# A helical minibinder on an immunity protein 40 domain

The binder covered a surface where hydrophobic strand residues lie among acidic side chains, next to a proline-rich stretch. That surface belongs to an immunity protein 40 domain-containing protein from Bacillaceae. All structures and binding effects described here were computed, and none was measured.

Target sequence: MTIEENLYEKYSKITHVSAGELYFDKNIAVDFIEQCTELGIAIIGVEFFYIKKNGIIPVIPPNGIDTSDILEENVDWKEVLKKCNSFAHSVILKEFSNNSDQYCIFITFDKAEWKKK

Starting binder, 67 residues: NNDKILRLKVRKLIEDVVMEGGKSYSVDELVELFRQRMDGFTDEEKEKVAANMEDIRAQLALLLAAL

Folding the sequences together gives this model.
Amino acid sequence: MTIEENLYEKYSKITHVSAGELYFDKNIAVDFIEQCTELGIAIIGVEFFYIKKNGIIPVIPPNGIDTSDILEENVDWKEVLKKCNSFAHSVILKEFSNNSDQYCIFITFDKAEWKKK
Amino acid sequence: NNDKILRLKVRKLIEDVVMEGGKSYSVDELVELFRQRMDGFTDEEKEKVAANMEDIRAQLALLLAAL
Repeated sequence: MTIEENLYEKYSKITHVSAGELYFDKNIAVDFIEQCTELGIAIIGVEFFYIKKNGIIPVIPPNGIDTSDILEENVDWKEVLKKCNSFAHSVILKEFSNNSDQYCIFITFDKAEWKKK
Repeated sequence: NNDKILRLKVRKLIEDVVMEGGKSYSVDELVELFRQRMDGFTDEEKEKVAANMEDIRAQLALLLAAL
């Protein structure tokens, strides 16, 4: 089991899980980003949802992020981590300060996947 | 091709298609618009998208319903 898979398994116990996706509230999302940074895992995407009785509804207009282009920059992995995860952190804080009932999902990318290019 | 990168490209295109078409488009029309906007995808990525069109259609329908 990879470091990334182990991380998601741990958080599955304290997040809302649906169809294999983990939906994070604000406090858990901040903790997750910190853990990704400590473990050397980049966050390359964030998407936001409402969880309602009738389903999980995407936020419209879309307010998610995609920082996967940072993976293609001529920088080392430490710089990739810093750029991706600090941006994800700032977006999370901004979005949840305005919308406390939202949840998010993460798309993560570890260094092992980066070397496979 | 990394599946995570493709997932983000597909999500972005789904969002763009739904916002371009709006509520006046059916799900079938959104699927056709999606196919027309794949210029930025490699041949390998297009094959993976084709293999997953049922899921993409479901995501288009979900966003359309949320408008």

From the binder's first helix, Lys4, Arg7 and Arg11 reached target glutamates, Ile5 and Leu8 packed on the strands, and Glu15 and Met19 met target Pro62. From its third helix, Leu62 and Leu63 rested on target Pro58. At each step, a script made swaps in the binder, and the variant was compared with the current lead, the best design up to then.

## The first helix and the acidic patches

Step 1 put isoleucine in place of Arg7 and valine in place of both Leu8 and Leu63, and computed binding went down. Position 7 lost its salt bridge to target Glu21, which binder Arg11 picked up. Val8 kept the leucine's partners, but Val63 no longer reached target Ile60. The shorter side chains probably covered the surface less well.

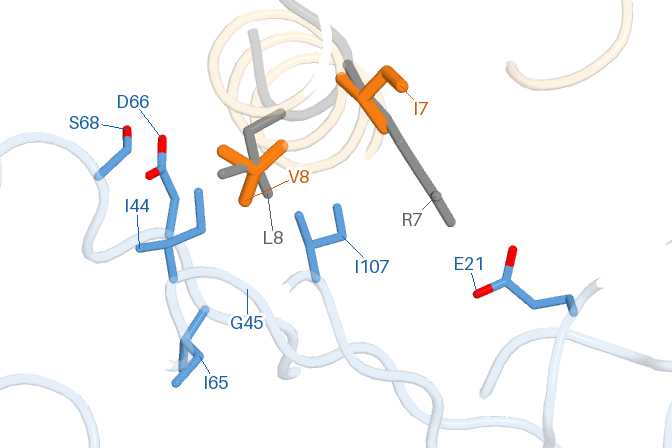
Valine for Leu8 and isoleucine for Arg7 near target Glu21, Ile44 and Ile107, with old side chains gray, new ones orange and target residues blue. Throughout, dashed lines are the polar contacts of just the one model drawn; the text goes by what most predictions agree on, which may be fewer bonds.

With aspartate in place of Lys4 and alanine in place of Arg11, step 2 sent computed binding sharply down. No reliable bound arrangement emerged. Lys4 had paired with target Glu4 and Glu113, and Arg11 with target Glu47, so the likely trouble was removing those attractions while placing an acid among acids.

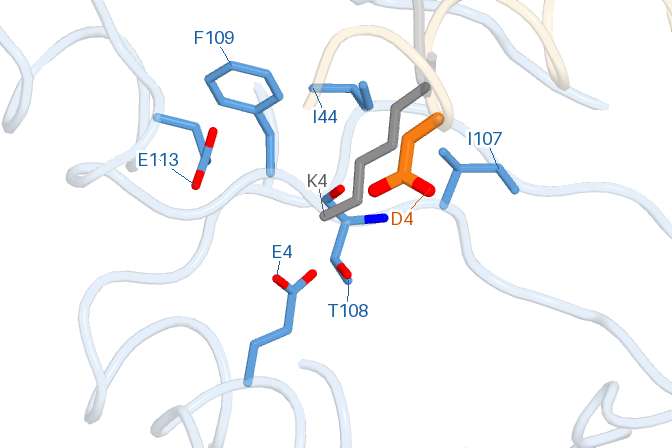
Aspartate for Lys4, with target Glu4, Phe109 and Glu113.

Step 3 tried arginine in place of Ile5, isoleucine in place of Val10 and leucine in place of Glu15. Computed binding fell steeply, and the binder's placement became uncertain. Ile5 had packed on target Phe109 and Glu15 on target Pro62, while Val10 had no regular partner. Arginine may suit that aromatic neighbour poorly, but it was not tested alone.

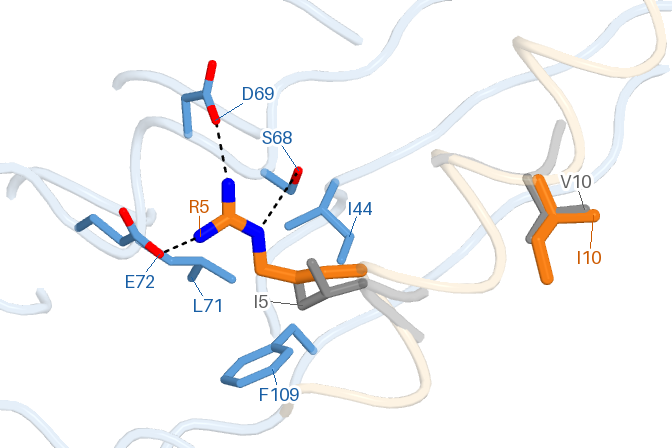
Arginine for Ile5 and isoleucine for Val10, with target Ile44, Leu71 and Phe109.

Lysine in place of Arg11 and tyrosine in place of Glu15, in step 4, left computed binding about level. Lysine preserved the positive charge and the salt bridge to target Glu47, and tyrosine still lay on target Pro62. Binder Met19 gained target Ile60 as Ile5 lost target Phe109. The lead stayed as it was.

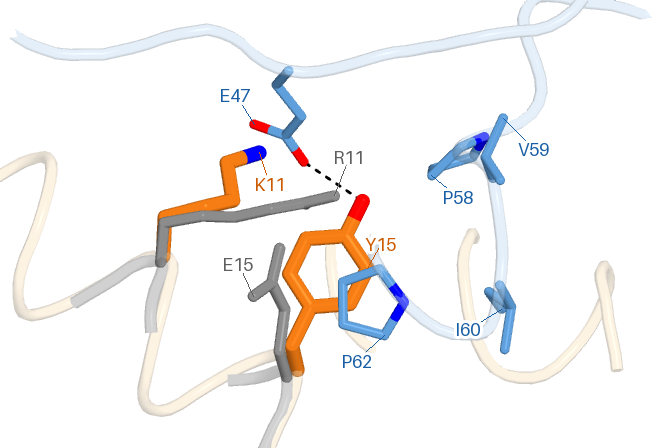
Lysine for Arg11 and tyrosine for Glu15, with target Glu47 and Pro62.

In step 5, histidine in place of Lys4 and methionine in place of Leu62 brought a large drop in computed binding. The model could not place the binder with confidence. Besides its salt bridges, Lys4 had lain along target Ile107 to Phe109 and hydrogen-bonded to the Thr108 backbone. Histidine, shorter and mostly neutral, seems a poor substitute, though the swap beside target Pro58 may have contributed.

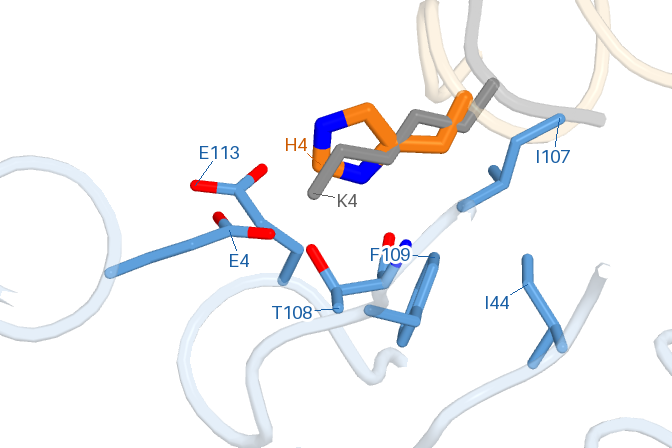
Histidine for Lys4, with target Glu4, Thr108 and Glu113.

Step 6 combined lysine in place of Arg11 with serine in place of Leu67, and computed binding hardly moved. This time Lys11 packed on target Glu47 without a salt bridge, so a nearby positive charge may be enough. At the binder's tip, serine settled against target Ile60, which leucine had only grazed.

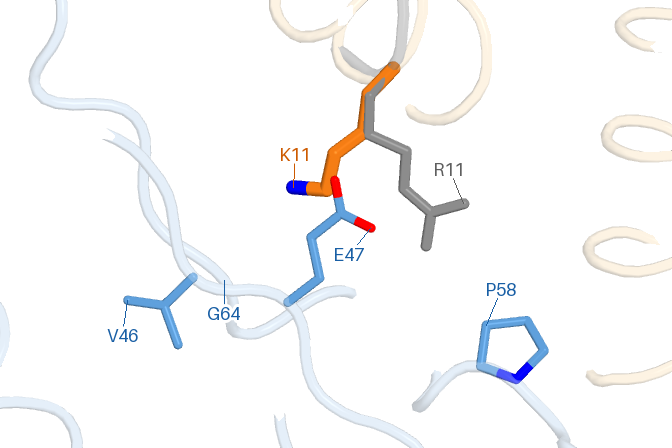
Lysine for Arg11, with target Val46 and Glu47.

## The proline-rich stretch and the strands beside it

Step 7 introduced methionine in place of Asn2, tryptophan in place of Glu15 and phenylalanine in place of Leu62. Computed binding declined. Trp15 spread across target Pro58, Ile60 and Pro62, Phe62 moved from target Pro58 to Ile56, and position 2 remained uninvolved. Meanwhile binder Arg7 lost target Glu21 and Ile107, suggesting that the bulky rings gained local packing at a cost elsewhere.

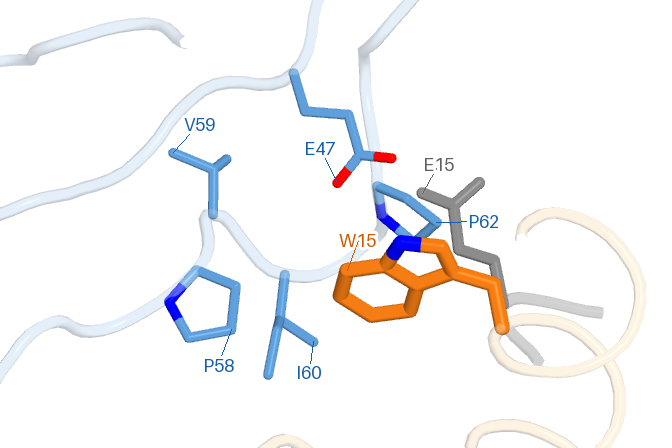
Tryptophan for Glu15, with target Pro58, Ile60 and Pro62.

For step 8, lysine in place of Leu8, tyrosine in place of Leu63 and asparagine in place of Ala66 drove computed binding far down. There was no dependable complex to inspect. Leu8 had packed against target Ile44, Asp66 and Ile107, where a charge could be costly to bury despite the aspartate. The other swaps added polar groups near target Pro58 and Ile60.

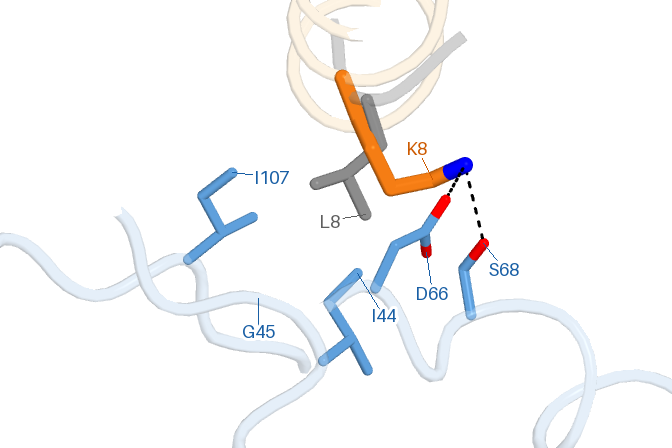
Lysine for Leu8, with target Ile44, Asp66 and Ile107.

Step 9 put aspartate in place of Gly40 and isoleucine in place of Leu62, and computed binding went up. Ile62 packed on target Pro58 just as leucine had, and position 40, in a binder loop, had no lasting target contact either way. The contacts did not explain the gain. Both swaps were carried forward.

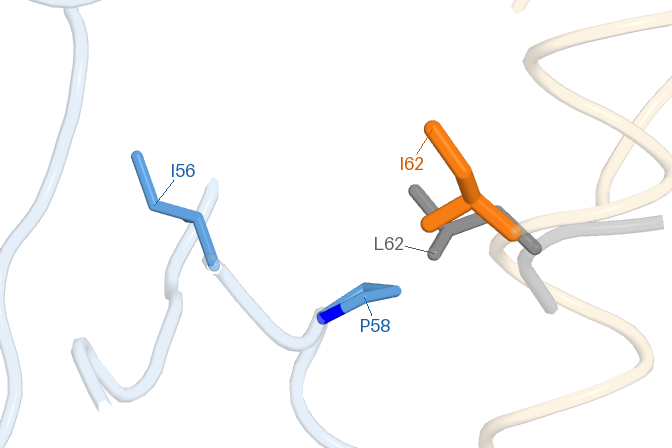
Isoleucine for Leu62, with target Ile56 and Pro58.

## Around target Glu47

Methionine in place of Leu8, glutamate in place of Arg11 and arginine in place of Ala66 made up step 10, and computed binding plunged. The binder found no trustworthy position. In the current lead, Arg11 paired with target Glu47 and hydrogen-bonded to the backbone of target Val46 and Ile65. Glutamate could do neither and would be expected to repel Glu47, although the swaps at Leu8 and at Ala66, beside target Pro58, could also have hurt.

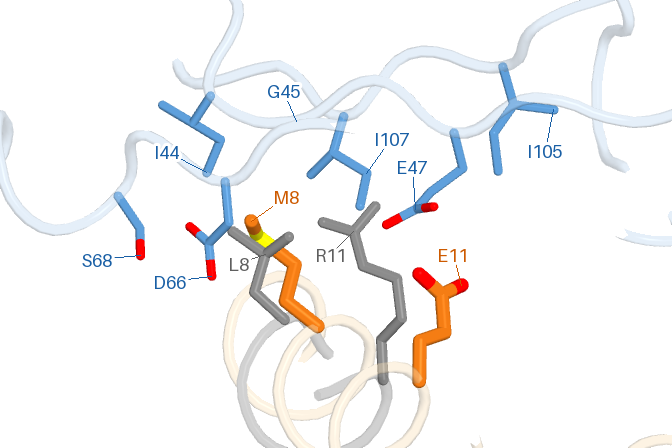
Methionine for Leu8 and glutamate for Arg11, with target Ile44, Glu47 and Ile107.

Step 11 used methionine in place of Arg11 and isoleucine in place of both Leu63 and Leu67. Computed binding went down a long way. Met11 packed on target Glu47 and Phe49 but offered no charge or backbone hydrogen bonds. The binder shifted, bringing its Glu15 close to the like-charged target Glu47. Positions 63 and 67 both lost target Ile60, and Ile62 left target Pro58.

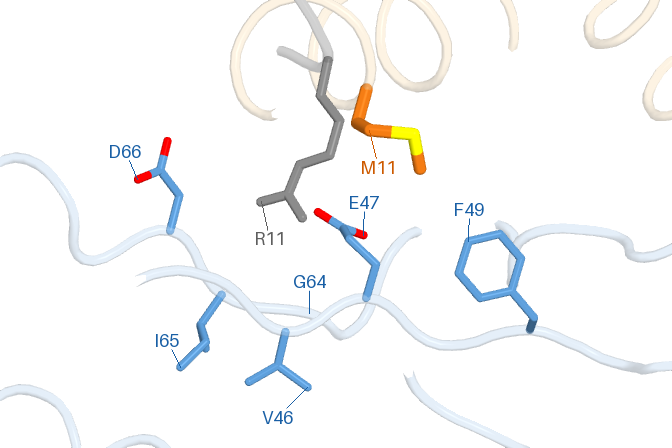
Methionine for Arg11, with target Glu47 and Phe49.

With tyrosine in place of both Arg7 and Arg11 and glutamine in place of Leu63, step 12 lowered computed binding severely. The mode of binding was left unresolved. The swaps removed the positive partners of target Glu21 and Glu47 and put an amide where leucine had covered target Pro58 and Ile60. Any of these could account for the loss.

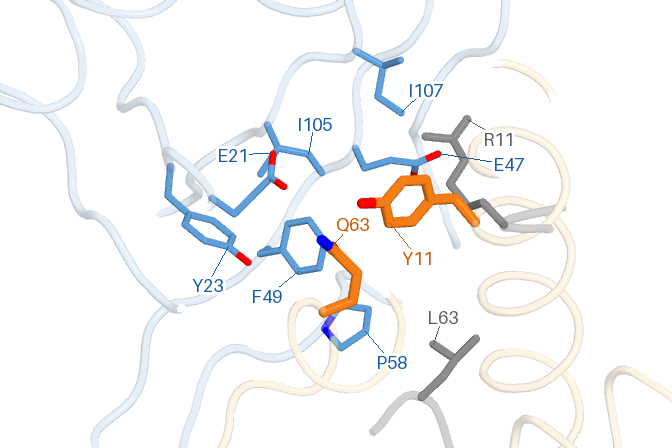
Tyrosine for Arg11 and glutamine for Leu63, with target Glu47, Phe49 and Pro58.

## The strand face and the third helix's contacts

Step 13 placed phenylalanine in place of Lys4, methionine in place of Ile5 and glutamine in place of Leu8, and computed binding dropped heavily. No convincing complex was predicted. Phenylalanine could not replace lysine's salt bridges to target Glu4 and Glu113, and glutamine presumably matched target Ile44 and Ile107 less well than leucine. The effect of methionine beside target Phe109 could not be separated out.

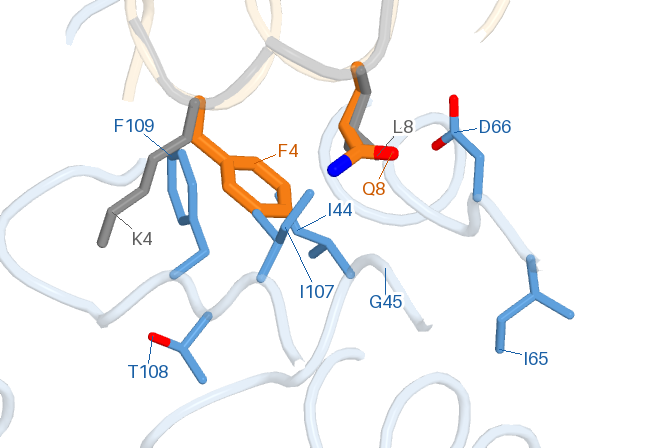
Phenylalanine for Lys4 and glutamine for Leu8, laid onto the earlier design's pose, with target Ile44, Ile107 and Phe109.

In step 14, methionine in place of Ile14, glycine in place of Asp40 and leucine in place of Ile62 raised computed binding. Position 62 still packed on target Pro58, and neither 14 nor 40 held a steady target contact. Because the last two swaps undid step 9, this new lead differed from the start only by Met14. That points to a benefit from methionine, perhaps through packing within the binder.

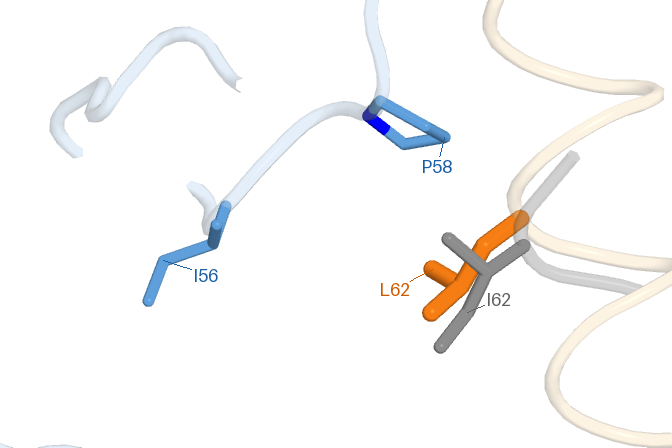
Leucine for Ile62, with target Ile56 and Pro58.

Isoleucine in place of Leu8 and phenylalanine in place of Ala66, in step 15, took computed binding far lower. Ile8 kept target Ile44, Asp66 and Ile107, while position 66 exchanged target Ile60 for Ile57. Such modest contact changes hardly explained the loss. Isoleucine's branching or phenylalanine's bulk may have fitted badly.

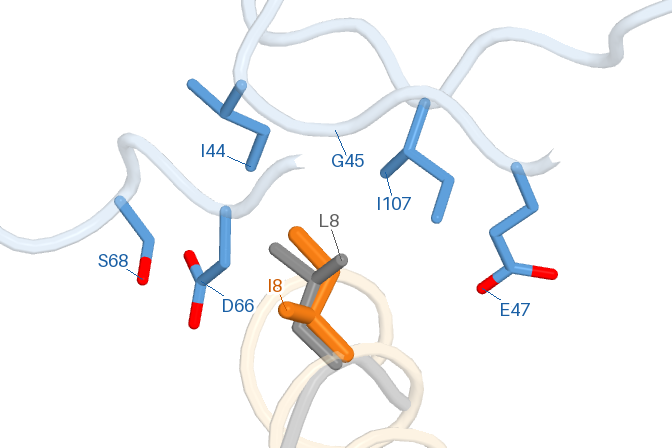
Isoleucine for Leu8, with target Ile44, Asp66 and Ile107.

Step 16 brought asparagine in place of Lys4, glutamate in place of Leu8 and serine in place of Ala66. The fall in computed binding was large, and the binder could not be positioned reliably. Asparagine lacked the charge that had engaged target Glu4 and Glu113, and glutamate would sit uncomfortably between target Asp66 and the isoleucines. Serine also added polarity beside target Ile60.

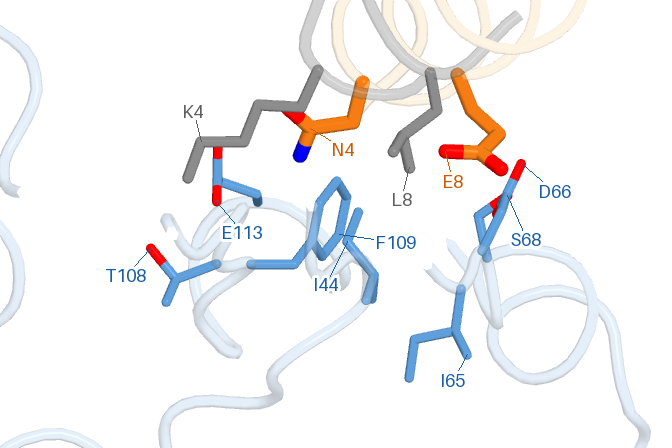
Asparagine for Lys4 and glutamate for Leu8, laid onto the earlier design's pose, with target Ile44, Asp66 and Glu113.

Step 17 tried isoleucine in place of Arg7, phenylalanine in place of Glu15 and leucine in place of Ala66, and computed binding went steeply down. Phe15 added target Pro58, and Leu66 added target Ile57 and Pro58. However, position 7 gave up target Glu21, binder Arg11 lost target Glu47, and Leu62 left target Pro58. Extra hydrophobic contact apparently could not repay those losses.

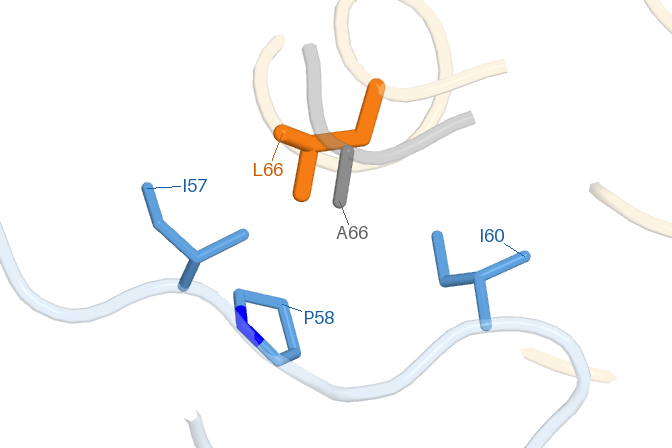
Leucine for Ala66, with target Ile57, Pro58 and Ile60.

With isoleucine in place of Leu62 and phenylalanine in place of Leu63, step 18 left computed binding essentially unchanged. Both positions kept target Pro58, position 63 kept target Ile60, and binder Ile5 regained target Phe109. The patch seemed able to accept an aromatic ring at 63, but neither swap was kept.

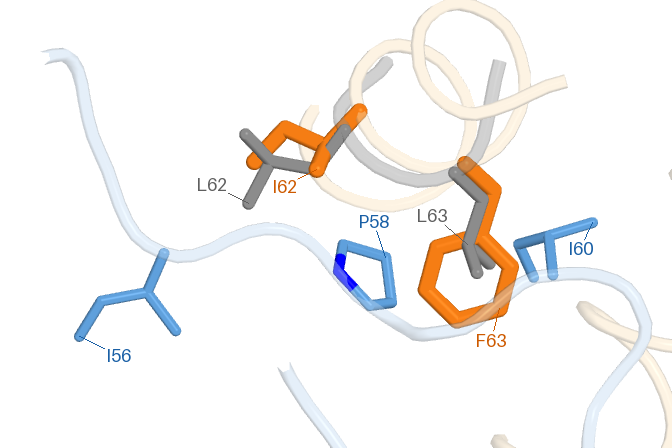
Phenylalanine for Leu63 and isoleucine for Leu62, with target Pro58 and Ile60.

## The binder's N-terminus and target Glu113

Step 19 put serine in place of Asn1, aspartate in place of Gly40 and isoleucine in place of Leu62. Computed binding rose, and all three were kept. Ser1 made a backbone hydrogen bond to target Glu113, where asparagine had no steady contact, and binder Ile5 packed on target Phe109. Asp40 had no regular partner, and Ile62 stayed on target Pro58. The new bond may have helped, but the other two swaps had already been favorable together without it.

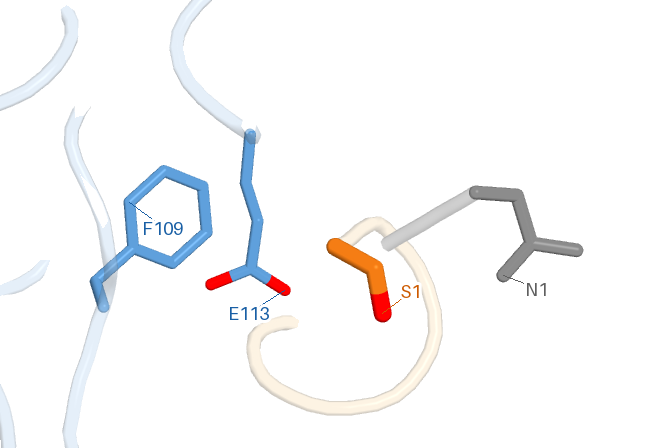
Serine for Asn1, with the old binder laid onto the new pose, beside target Phe109 and Glu113.

## What this surface wants

The step 19 design was the best overall, with a confidently predicted interface and computed binding far above the start. It carried Ser1, Met14, Asp40 and Ile62.

Final binder: SNDKILRLKVRKLMEDVVMEGGKSYSVDELVELFRQRMDDFTDEEKEKVAANMEDIRAQLAILLAAL

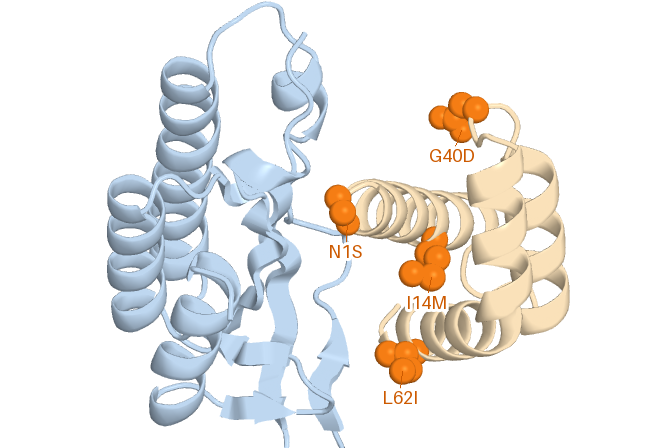
The final complex, with the target pale blue, the binder pale orange and side chains that differ from the start as orange spheres.

The predictions favor a first helix with long, positive side chains: Lys4 for target Glu4 and Glu113, Arg7 for target Glu21, and arginine or lysine at 11 for target Glu47. Among them, they favor Ile5 on target Phe109 and Leu8 against target Ile44 and Ile107. Over target Pro58 and Ile60, they favor isoleucine or leucine at binder position 62, leucine or phenylalanine at 63, and a small alanine at 66. The gains came with Met14, the Asp40 and Ile62 pair, and possibly Ser1, all leaving the main contacts intact.

The predictions argue against neutral or acidic residues at 4, 7 and 11, against replacing Leu8 or enlarging Ala66, and against adding hydrophobic bulk at the expense of salt bridges. Since the swaps came in groups, these warnings rest on recurring patterns rather than isolated tests.